The surface that this nanobody covers on its target, a ricin B lectin domain-containing protein from Sphingobium, is built mostly from loops. It combines an exposed tryptophan, scattered charged side chains and the aromatic residues at the end of the target chain. All structures and binding effects described here are computed predictions, and none has been measured.

Target sequence: MAVAPVFACGPAIVAADGIQGTFAIQNVATGMNLRPFDASKQDRNRVILYNHHAWKCLTWEFLRIEGNSYRLKNYYTAKAVEPAAHAVGPTTLQQRPISGGVTQIWEFVDQPVNAFLIRHKTTGLYITASSHLRDSELHLQPRDRTRPQSWRLIRQRPWF

Starting nanobody: QVQLQESGGGLVQAGGSLRLSCAASGNDFKMYSFGWYRQAPGKERELVAGINDDGRTKYADSVKGRFTISRDNAKNTVYLQMNSLKPEDTAVYYCAVLRPGSGPGSVSAAYWGQGTQVTVSS

A model of the two together, with the target as the first chain:
Amino acid sequence: MAVAPVFACGPAIVAADGIQGTFAIQNVATGMNLRPFDASKQDRNRVILYNHHAWKCLTWEFLRIEGNSYRLKNYYTAKAVEPAAHAVGPTTLQQRPISGGVTQIWEFVDQPVNAFLIRHKTTGLYITASSHLRDSELHLQPRDRTRPQSWRLIRQRPWF
Amino acid sequence: QVQLQESGGGLVQAGGSLRLSCAASGNDFKMYSFGWYRQAPGKERELVAGINDDGRTKYADSVKGRFTISRDNAKNTVYLQMNSLKPEDTAVYYCAVLRPGSGPGSVSAAYWGQGTQVTVSS
């Protein structure tokens, strides 16, 4: 009695599971969200913390690359997030045009209670809230359990 | 926090028109979605019209073609133009800031104004 082999038919068209759609990205400790400062569409505009609202400028489209890696496109500015290095002080975050470059790739590392660490792929550093205050900076820092590095996704699916 | 102040209500004969205004205070007016709700005596508050930050609109079936919602981001003001008014349009009208609701395309109110009375006599 022959057993027929199981074959994979053709390449898969649809990607596997993962984060799909548009979300606010909220710090678990501070309750504050990632926002382009003042909702400005200018290149190199900084990304900061802001109170939660159901706004397009507080909404990020998750553009999956593979596995847990994404580019984050702001629903209002249509720009991606990447590091902004400074001569003095910690690396912050900025808006840039979407590119194919690796500097815009973020890994969402699972955490308990439906949360994530957000790790920059090329530097290995984590998005960290600098304070609870509106318009406060976001920093890239090494993993540090004493700092607010956990993030929650809030679906911000579509307005009419 | 945003604060909402309605004006423009009053008494009008059936077939008439009114324009309601909602002045919004605070920053980031252009980022908000707004709606007009109404509540007639003994009834639940219902969404009449909504407008999002892109200027897209939605309407209750009972007012389509008669009511127009609009916004002026320079004046931080939302409007409801009500034409061909009927006695059943009699209600307190509330301006509200909208947030996404539980289902696709649905909305719920986050903040309310104090309301303005509209009375349509036959």

Residues are numbered sequentially along each chain, not by an antibody scheme. Of the binder's three variable loops, CDR1 initially lies around target W55, CDR2 meets target K56 and F160, and CDR3 rests on target A54, W159 and F160.

## Design 1: D28N/N52F

Binder D28 forms a salt bridge with target R35, hydrogen-bonds to Y50 and lies against W55. Binder N52 rests on target F160 and hydrogen-bonds to its backbone. Compared with the starting design, D28N/N52F is predicted to reduce affinity sharply. No reliable binding arrangement emerges, plausibly because asparagine lacks the charge for the salt bridge and phenylalanine cannot supply the hydrogen bond.

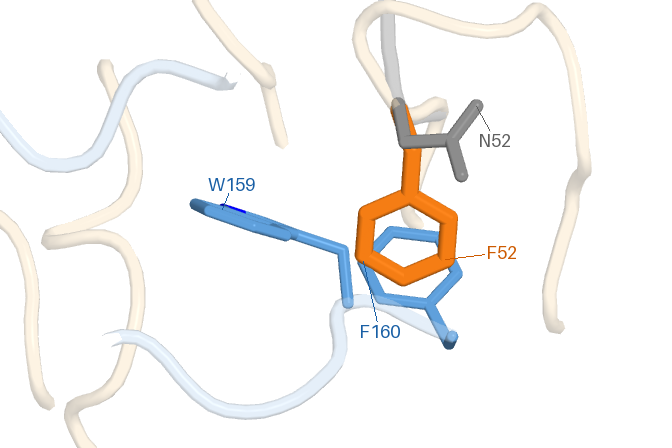
N52F, overlaid on the earlier pose beside target W159 and F160, with the old side chain gray, the new one orange and target residues blue. These views use one predicted model apiece and draw its polar contacts as dashes; only those that persist from model to model count as bonds in the text.

## Design 2: Y32A/I51Y

Binder Y32 leans on target W55, while I51 only grazes target F160. When introduced into this binder, Y32A/I51Y severely impairs predicted binding, leaving its placement uncertain. Alanine may uncover the tryptophan, or tyrosine may be too bulky at position 51.

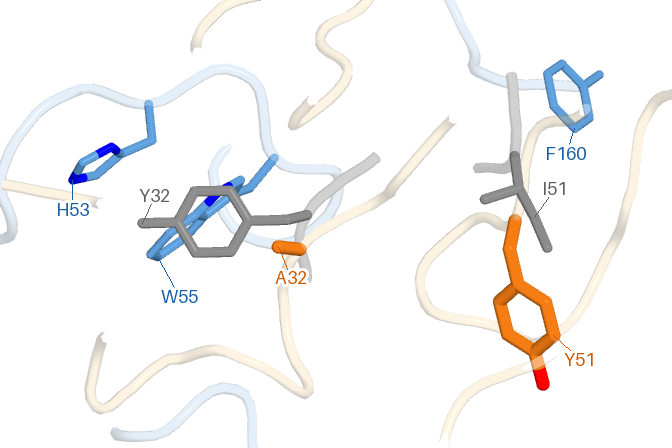
Y32A and I51Y with target H53, W55 and F160.

## Design 3: R99T/S102E/S108E

None of these CDR3 residues makes a lasting target contact. R99T/S102E/S108E yields a binder expected to grip the target more firmly than the starting design, and it becomes the best design so far. T99 now sits against target A54, E102 brushes target R157, and the unchanged binder P100 settles against that arginine. Removing a positive charge and adding two negative ones probably suits the loop to this basic neighbor, although no single mutation can be credited.

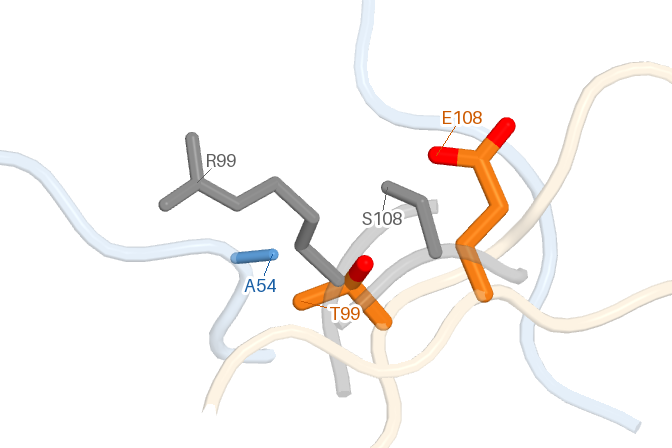
R99T and S108E with target A54.

## Design 4: K30S/M31E/R56D

Binder M31 nestles among target A39, W55, C57 and Y76, with K30 at the edge of that patch, and binder R56 lies on target F160. Relative to the best design so far, K30S/M31E/R56D is predicted to lower affinity greatly. The complex is poorly defined, but placing a charged glutamate in the largely nonpolar pocket of M31 is a likely cost.

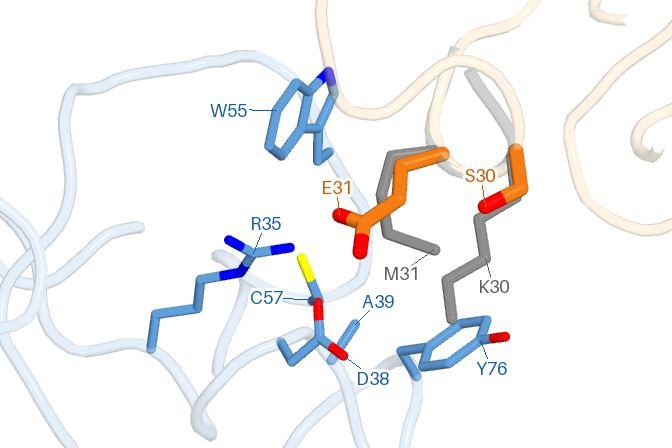
M31E and K30S, overlaid on the earlier pose, with target R35, D38, A39, W55, C57 and Y76.

## Design 5: Y32E/G105K

Binder Y32 contacts target W55, and G105 skims target F160. Introducing Y32E/G105K improves modelled binding, and both mutations are carried forward. E32 stays against W55 and adds a hydrogen bond to it, while K105 lies on F160. A carboxylate can accept a bond from the indole NH, and the long stem of lysine can cover an aromatic ring, so either may contribute. Nearby, binder N27 gains contact with W55 and binder K30 bonds to the backbone of target D38, though K30 also approaches target R35 and binder D28 loses its bond to target Y50.

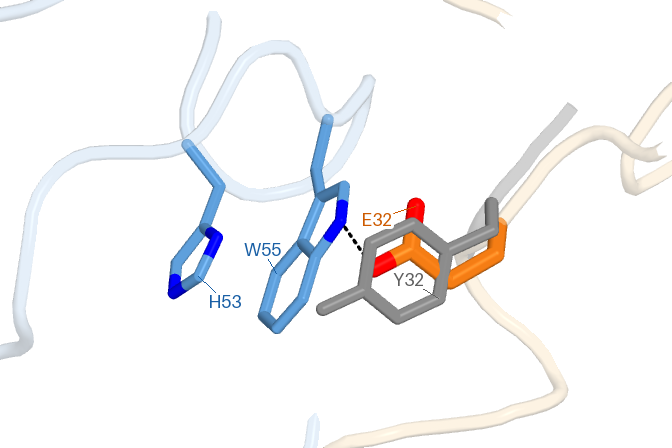
Y32E with target H53 and W55.

## Design 6: N27L/R56F/T57Q

Binder N27 rests on target W55 and T57 grazes target F160. Binder R56 now hydrogen-bonds to the F160 backbone, close to the like charge of target K56. N27L/R56F/T57Q yields a binder predicted to grip far less firmly, with no dependable pose. Loss of the arginine's hydrogen bond is one possible cause.

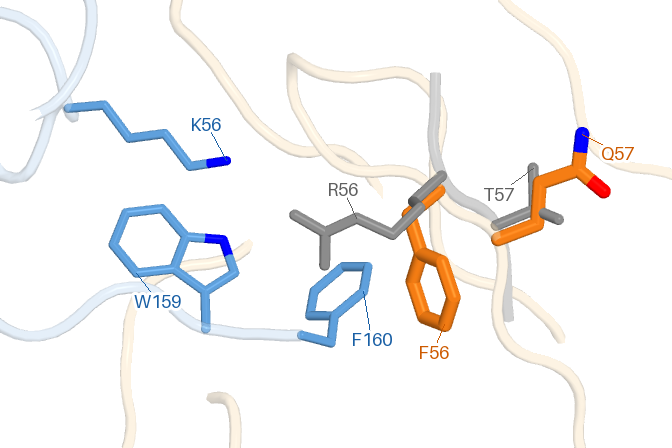
R56F and T57Q with target K56, W159 and F160.

## Design 7: R56D/G101P

Binder R56 bonds to the backbone of target F160, and G101 lightly touches target R157. R56D/G101P is predicted to reduce affinity steeply, and no clear complex forms. Aspartate might be expected to attract target K56, but any such benefit seems outweighed by the lost bond or by proline restricting CDR3.

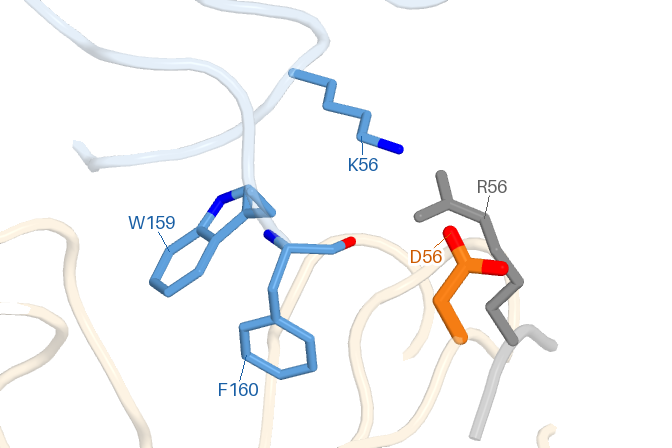
R56D with target K56, W159 and F160.

## Design 8: I51A/D54T

Binder I51 is marginal to target F160, whereas D54 forms a salt bridge with target K56. In this binder, I51A/D54T strongly impairs computed binding. A51 remains marginal and T54 only brushes K56, and new contacts from binder R56 and L98 to F160 do not compensate. The missing salt bridge is the likeliest cause, though I51 may also support CDR2 from within.

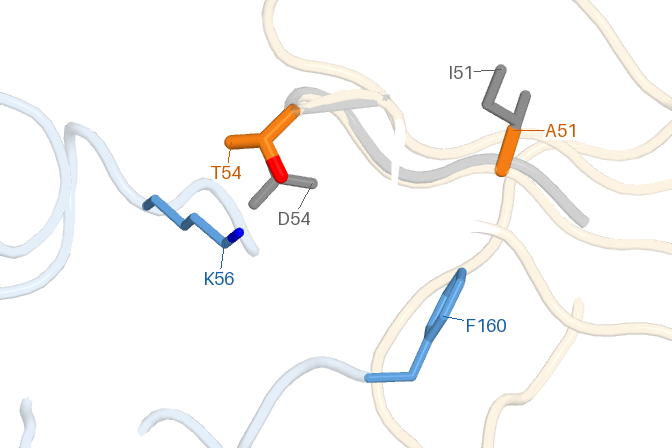
D54T and I51A with target K56 and F160.

## Design 9: E32I/I51Y/N52M

Binder E32 hydrogen-bonds to target W55, and N52 to the backbone of target F160, which I51 grazes. E32I/I51Y/N52M gives a binder expected to hold the target much less firmly. Its position is unresolved, perhaps because neither isoleucine nor methionine can replace those hydrogen bonds.

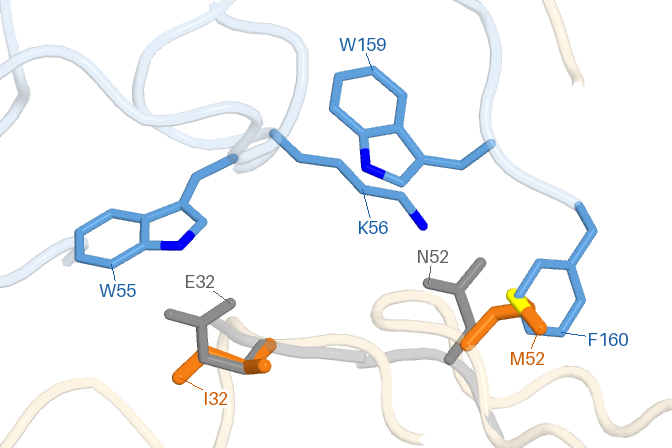
N52M and E32I, overlaid on the earlier pose, with target W55, K56, W159 and F160.

## Design 10: N52M/G101H/E102R

In the best design so far, binder N52 holds target F160, G101 skims target R157, and E102 forms a salt bridge with R157. N52M/G101H/E102R is predicted to weaken affinity greatly, with no trustworthy placement. Besides the loss of the N52 bond, the charge reversal probably turns attraction to R157 into repulsion.

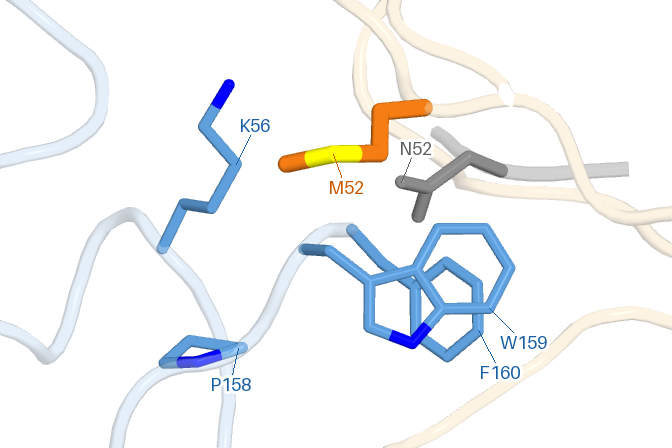
N52M with target K56, P158, W159 and F160.

## Design 11: R56P/P100S

Binder R56 bonds to target F160, while P100 lies across target R157, P158 and W159 and hydrogen-bonds to R157 through its backbone. Introducing R56P/P100S badly impairs predicted binding and leaves the contacts undetermined. Serine may loosen CDR3 and offer less nonpolar surface, and proline may distort CDR2.

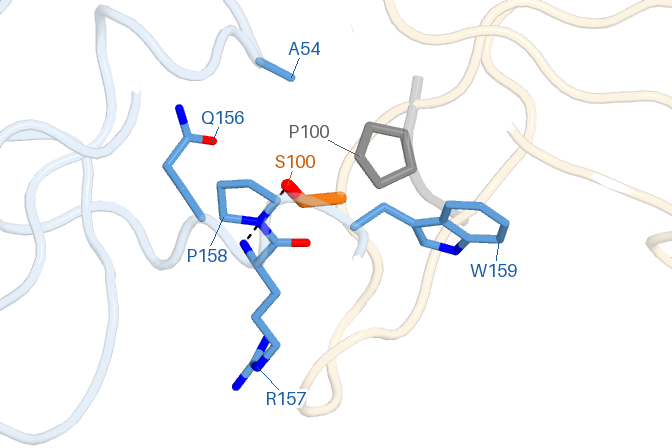
P100S with target A54, Q156, R157, P158 and W159.

## Design 12: N52P/R56Y

Binder N52 and R56 both hydrogen-bond to the backbone of target F160. N52P/R56Y yields a binder with a far weaker modelled grip and no settled orientation. Replacing both polar side chains probably releases the end of the target chain.

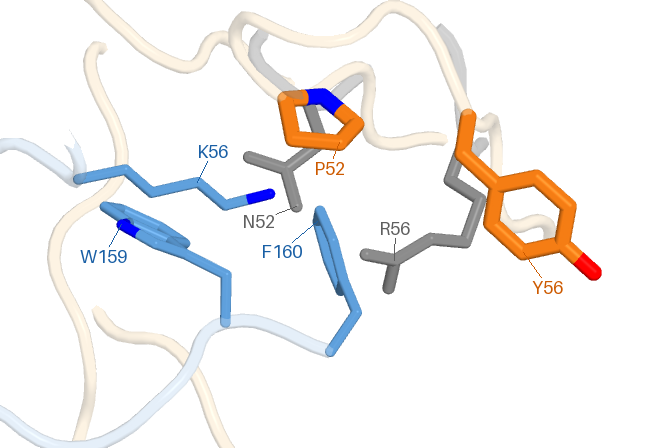
N52P and R56Y with target K56, W159 and F160.

## Design 13: K30R/E102G/E108S

Binder K30 engages target D38 through a salt bridge and a backbone hydrogen bond, and both E102 and E108 now pair with target R157. Compared with the best design so far, K30R/E102G/E108S is predicted to reduce affinity sharply, and no convincing complex results. Because K30R conserves charge, removing the acidic partners of R157 is the more plausible cause.

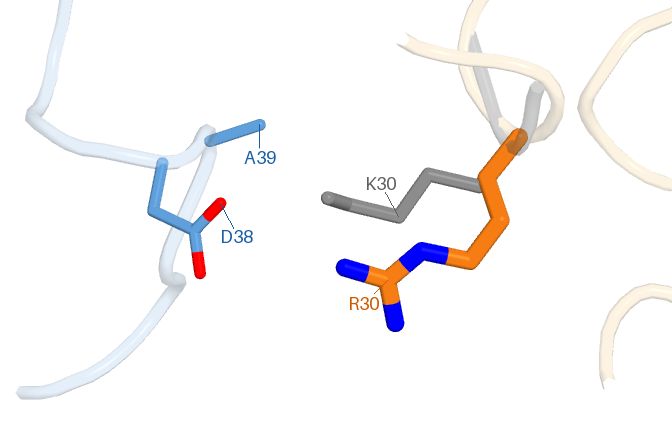
K30R, overlaid on the earlier pose, with target D38 and A39.

## Design 14: K30M/D53W

Binder K30 pairs with target D38, and binder D53 lies against target K56 in a salt bridge. Once introduced, K30M/D53W severely impairs computed binding. The binder adopts a different pose, with M30 free of lasting contact and W53 against target R157. This suggests that one or both charge pairs help to orient it.

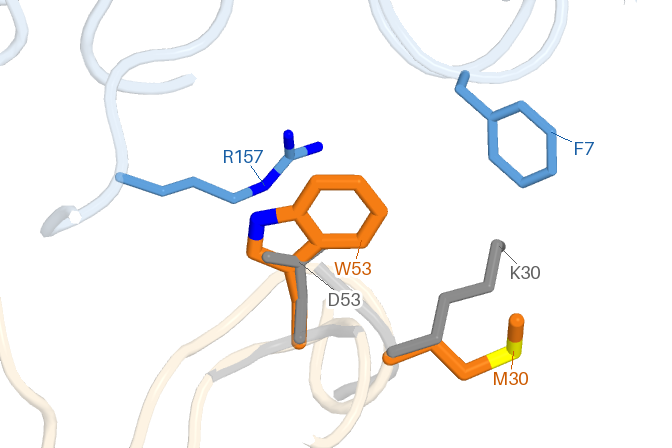
D53W and K30M, with the old binder overlaid on the new pose, near target F7 and R157.

## Design 15: N27D/K30R

Binder N27 rests on target W55, and K30 engages target D38 near R35. N27D/K30R yields a binder predicted to grip more firmly, making it the best design so far. D27 keeps the W55 contact, meets and hydrogen-bonds to target H53, and forms a salt bridge with target R134. R30 repeats the contacts of lysine, so the new negative charge probably explains the gain, although the two mutations are not separated.

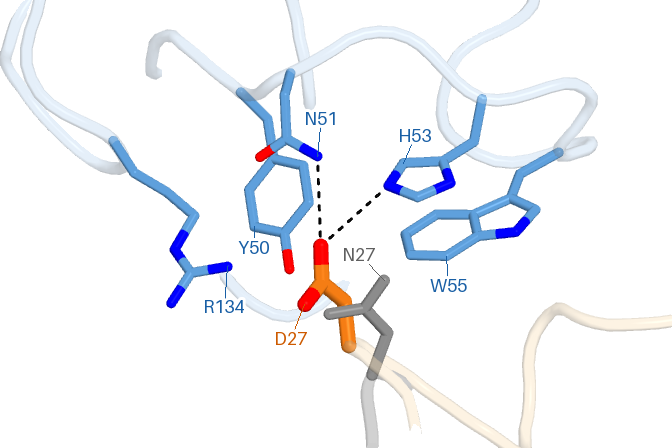
N27D with target Y50, N51, H53, W55 and R134.

## Design 16: D53A/L98I

Binder D53 pairs with target K56, while L98 has only slight contact with target F160. D53A/L98I is predicted to lower affinity greatly. The binder shifts, neither new residue holds the target, and binder E108 loses its salt bridge to target R157. As in design 14, losing D53 may remove an anchor.

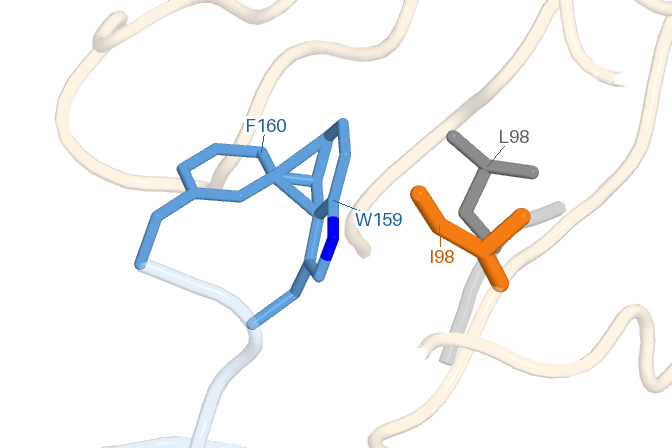
L98I with target W159 and F160.

## Design 17: S33G/R56Q/K58A

Binder S33 brushes target W159, R56 bonds to the backbone of target F160, and K58 lies against F160. In this binder, S33G/R56Q/K58A strongly impairs modelled binding. G33 and A58 make no steady contact, Q56 merely grazes F160, and binder E108 parts from target R157. The shorter side chains probably leave the terminal phenylalanine poorly enclosed.

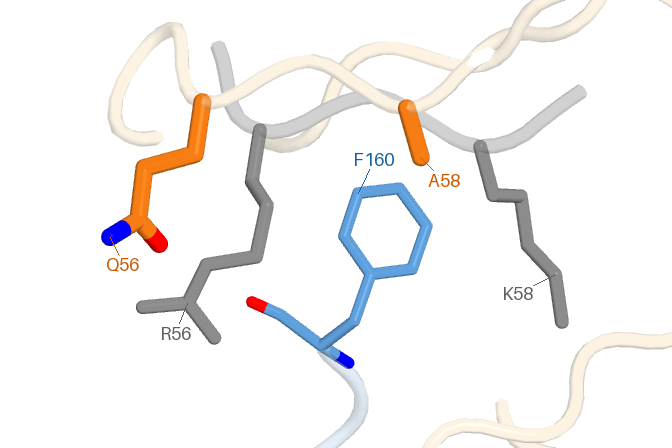
R56Q and K58A with target F160.

## Design 18: D27S/P100Y

Binder D27 engages target H53, W55 and R134, and P100 spans target R157 to W159. D27S/P100Y gives a binder expected to grip much less firmly. S27 only skims H53 and W55, while Y100 lies on target A54, Q156 and R157. Binder S33, N52 and L98 gain contact with W159, but T99 leaves A54 and E108 loses its bridge to R157. The added packing apparently cannot repay the lost polar interactions.

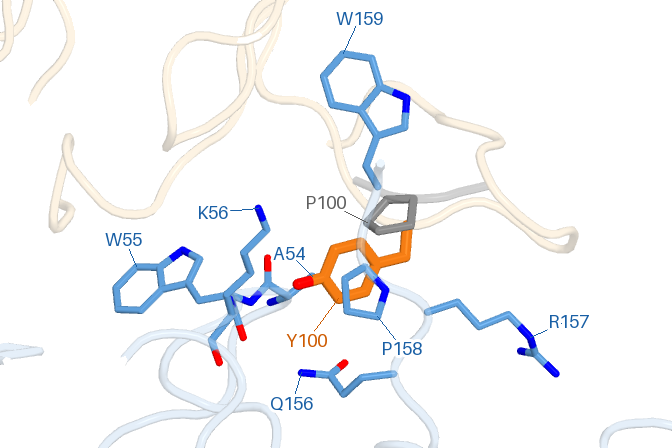
P100Y with target A54, W55, K56 and Q156 to W159.

## The resulting interface

Design 15 is the best overall and is predicted to bind far better than the start. It carries N27D/K30R/Y32E/R99T/S102E/G105K/S108E.

Final sequence: QVQLQESGGGLVQAGGSLRLSCAASGDDFRMESFGWYRQAPGKERELVAGINDDGRTKYADSVKGRFTISRDNAKNTVYLQMNSLKPEDTAVYYCAVLTPGEGPKSVEAAYWGQGTQVTVSS

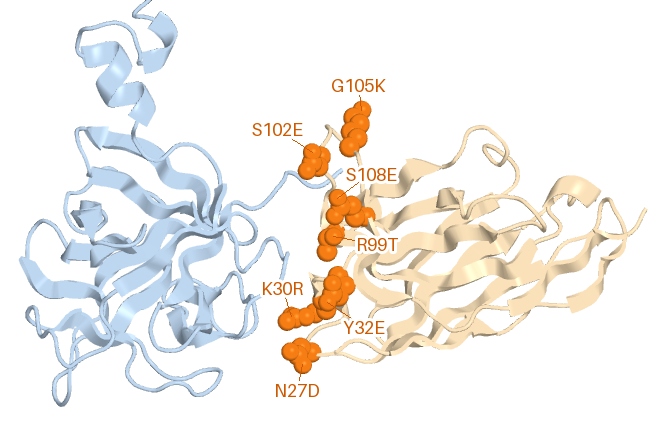
The whole final complex, with the target pale blue, the binder pale orange and side chains that differ from the start as orange spheres.

Because every design combines mutations, preferences at single positions remain inferences. The predictions favor acidic binder residues facing the target's basic ones: D27 at R134, D28 at R35, D53 and D54 at K56, and E102 and E108 at R157. Binder position 30 supplies a positive partner for target D38. Around target W55, they favor nonpolar M31 beside a hydrogen-bond acceptor at position 32. At the end of the target chain, they favor binder N52 and R56 bonding to the F160 backbone, K58 and V107 lying against that residue, and the compact P100 on target R157 to W159.

The changes to avoid, by these predictions, are neutralizing or reversing the paired acids, placing charge in the M31 pocket, and trading the hydrogen bonds of CDR2 for hydrophobic bulk or proline.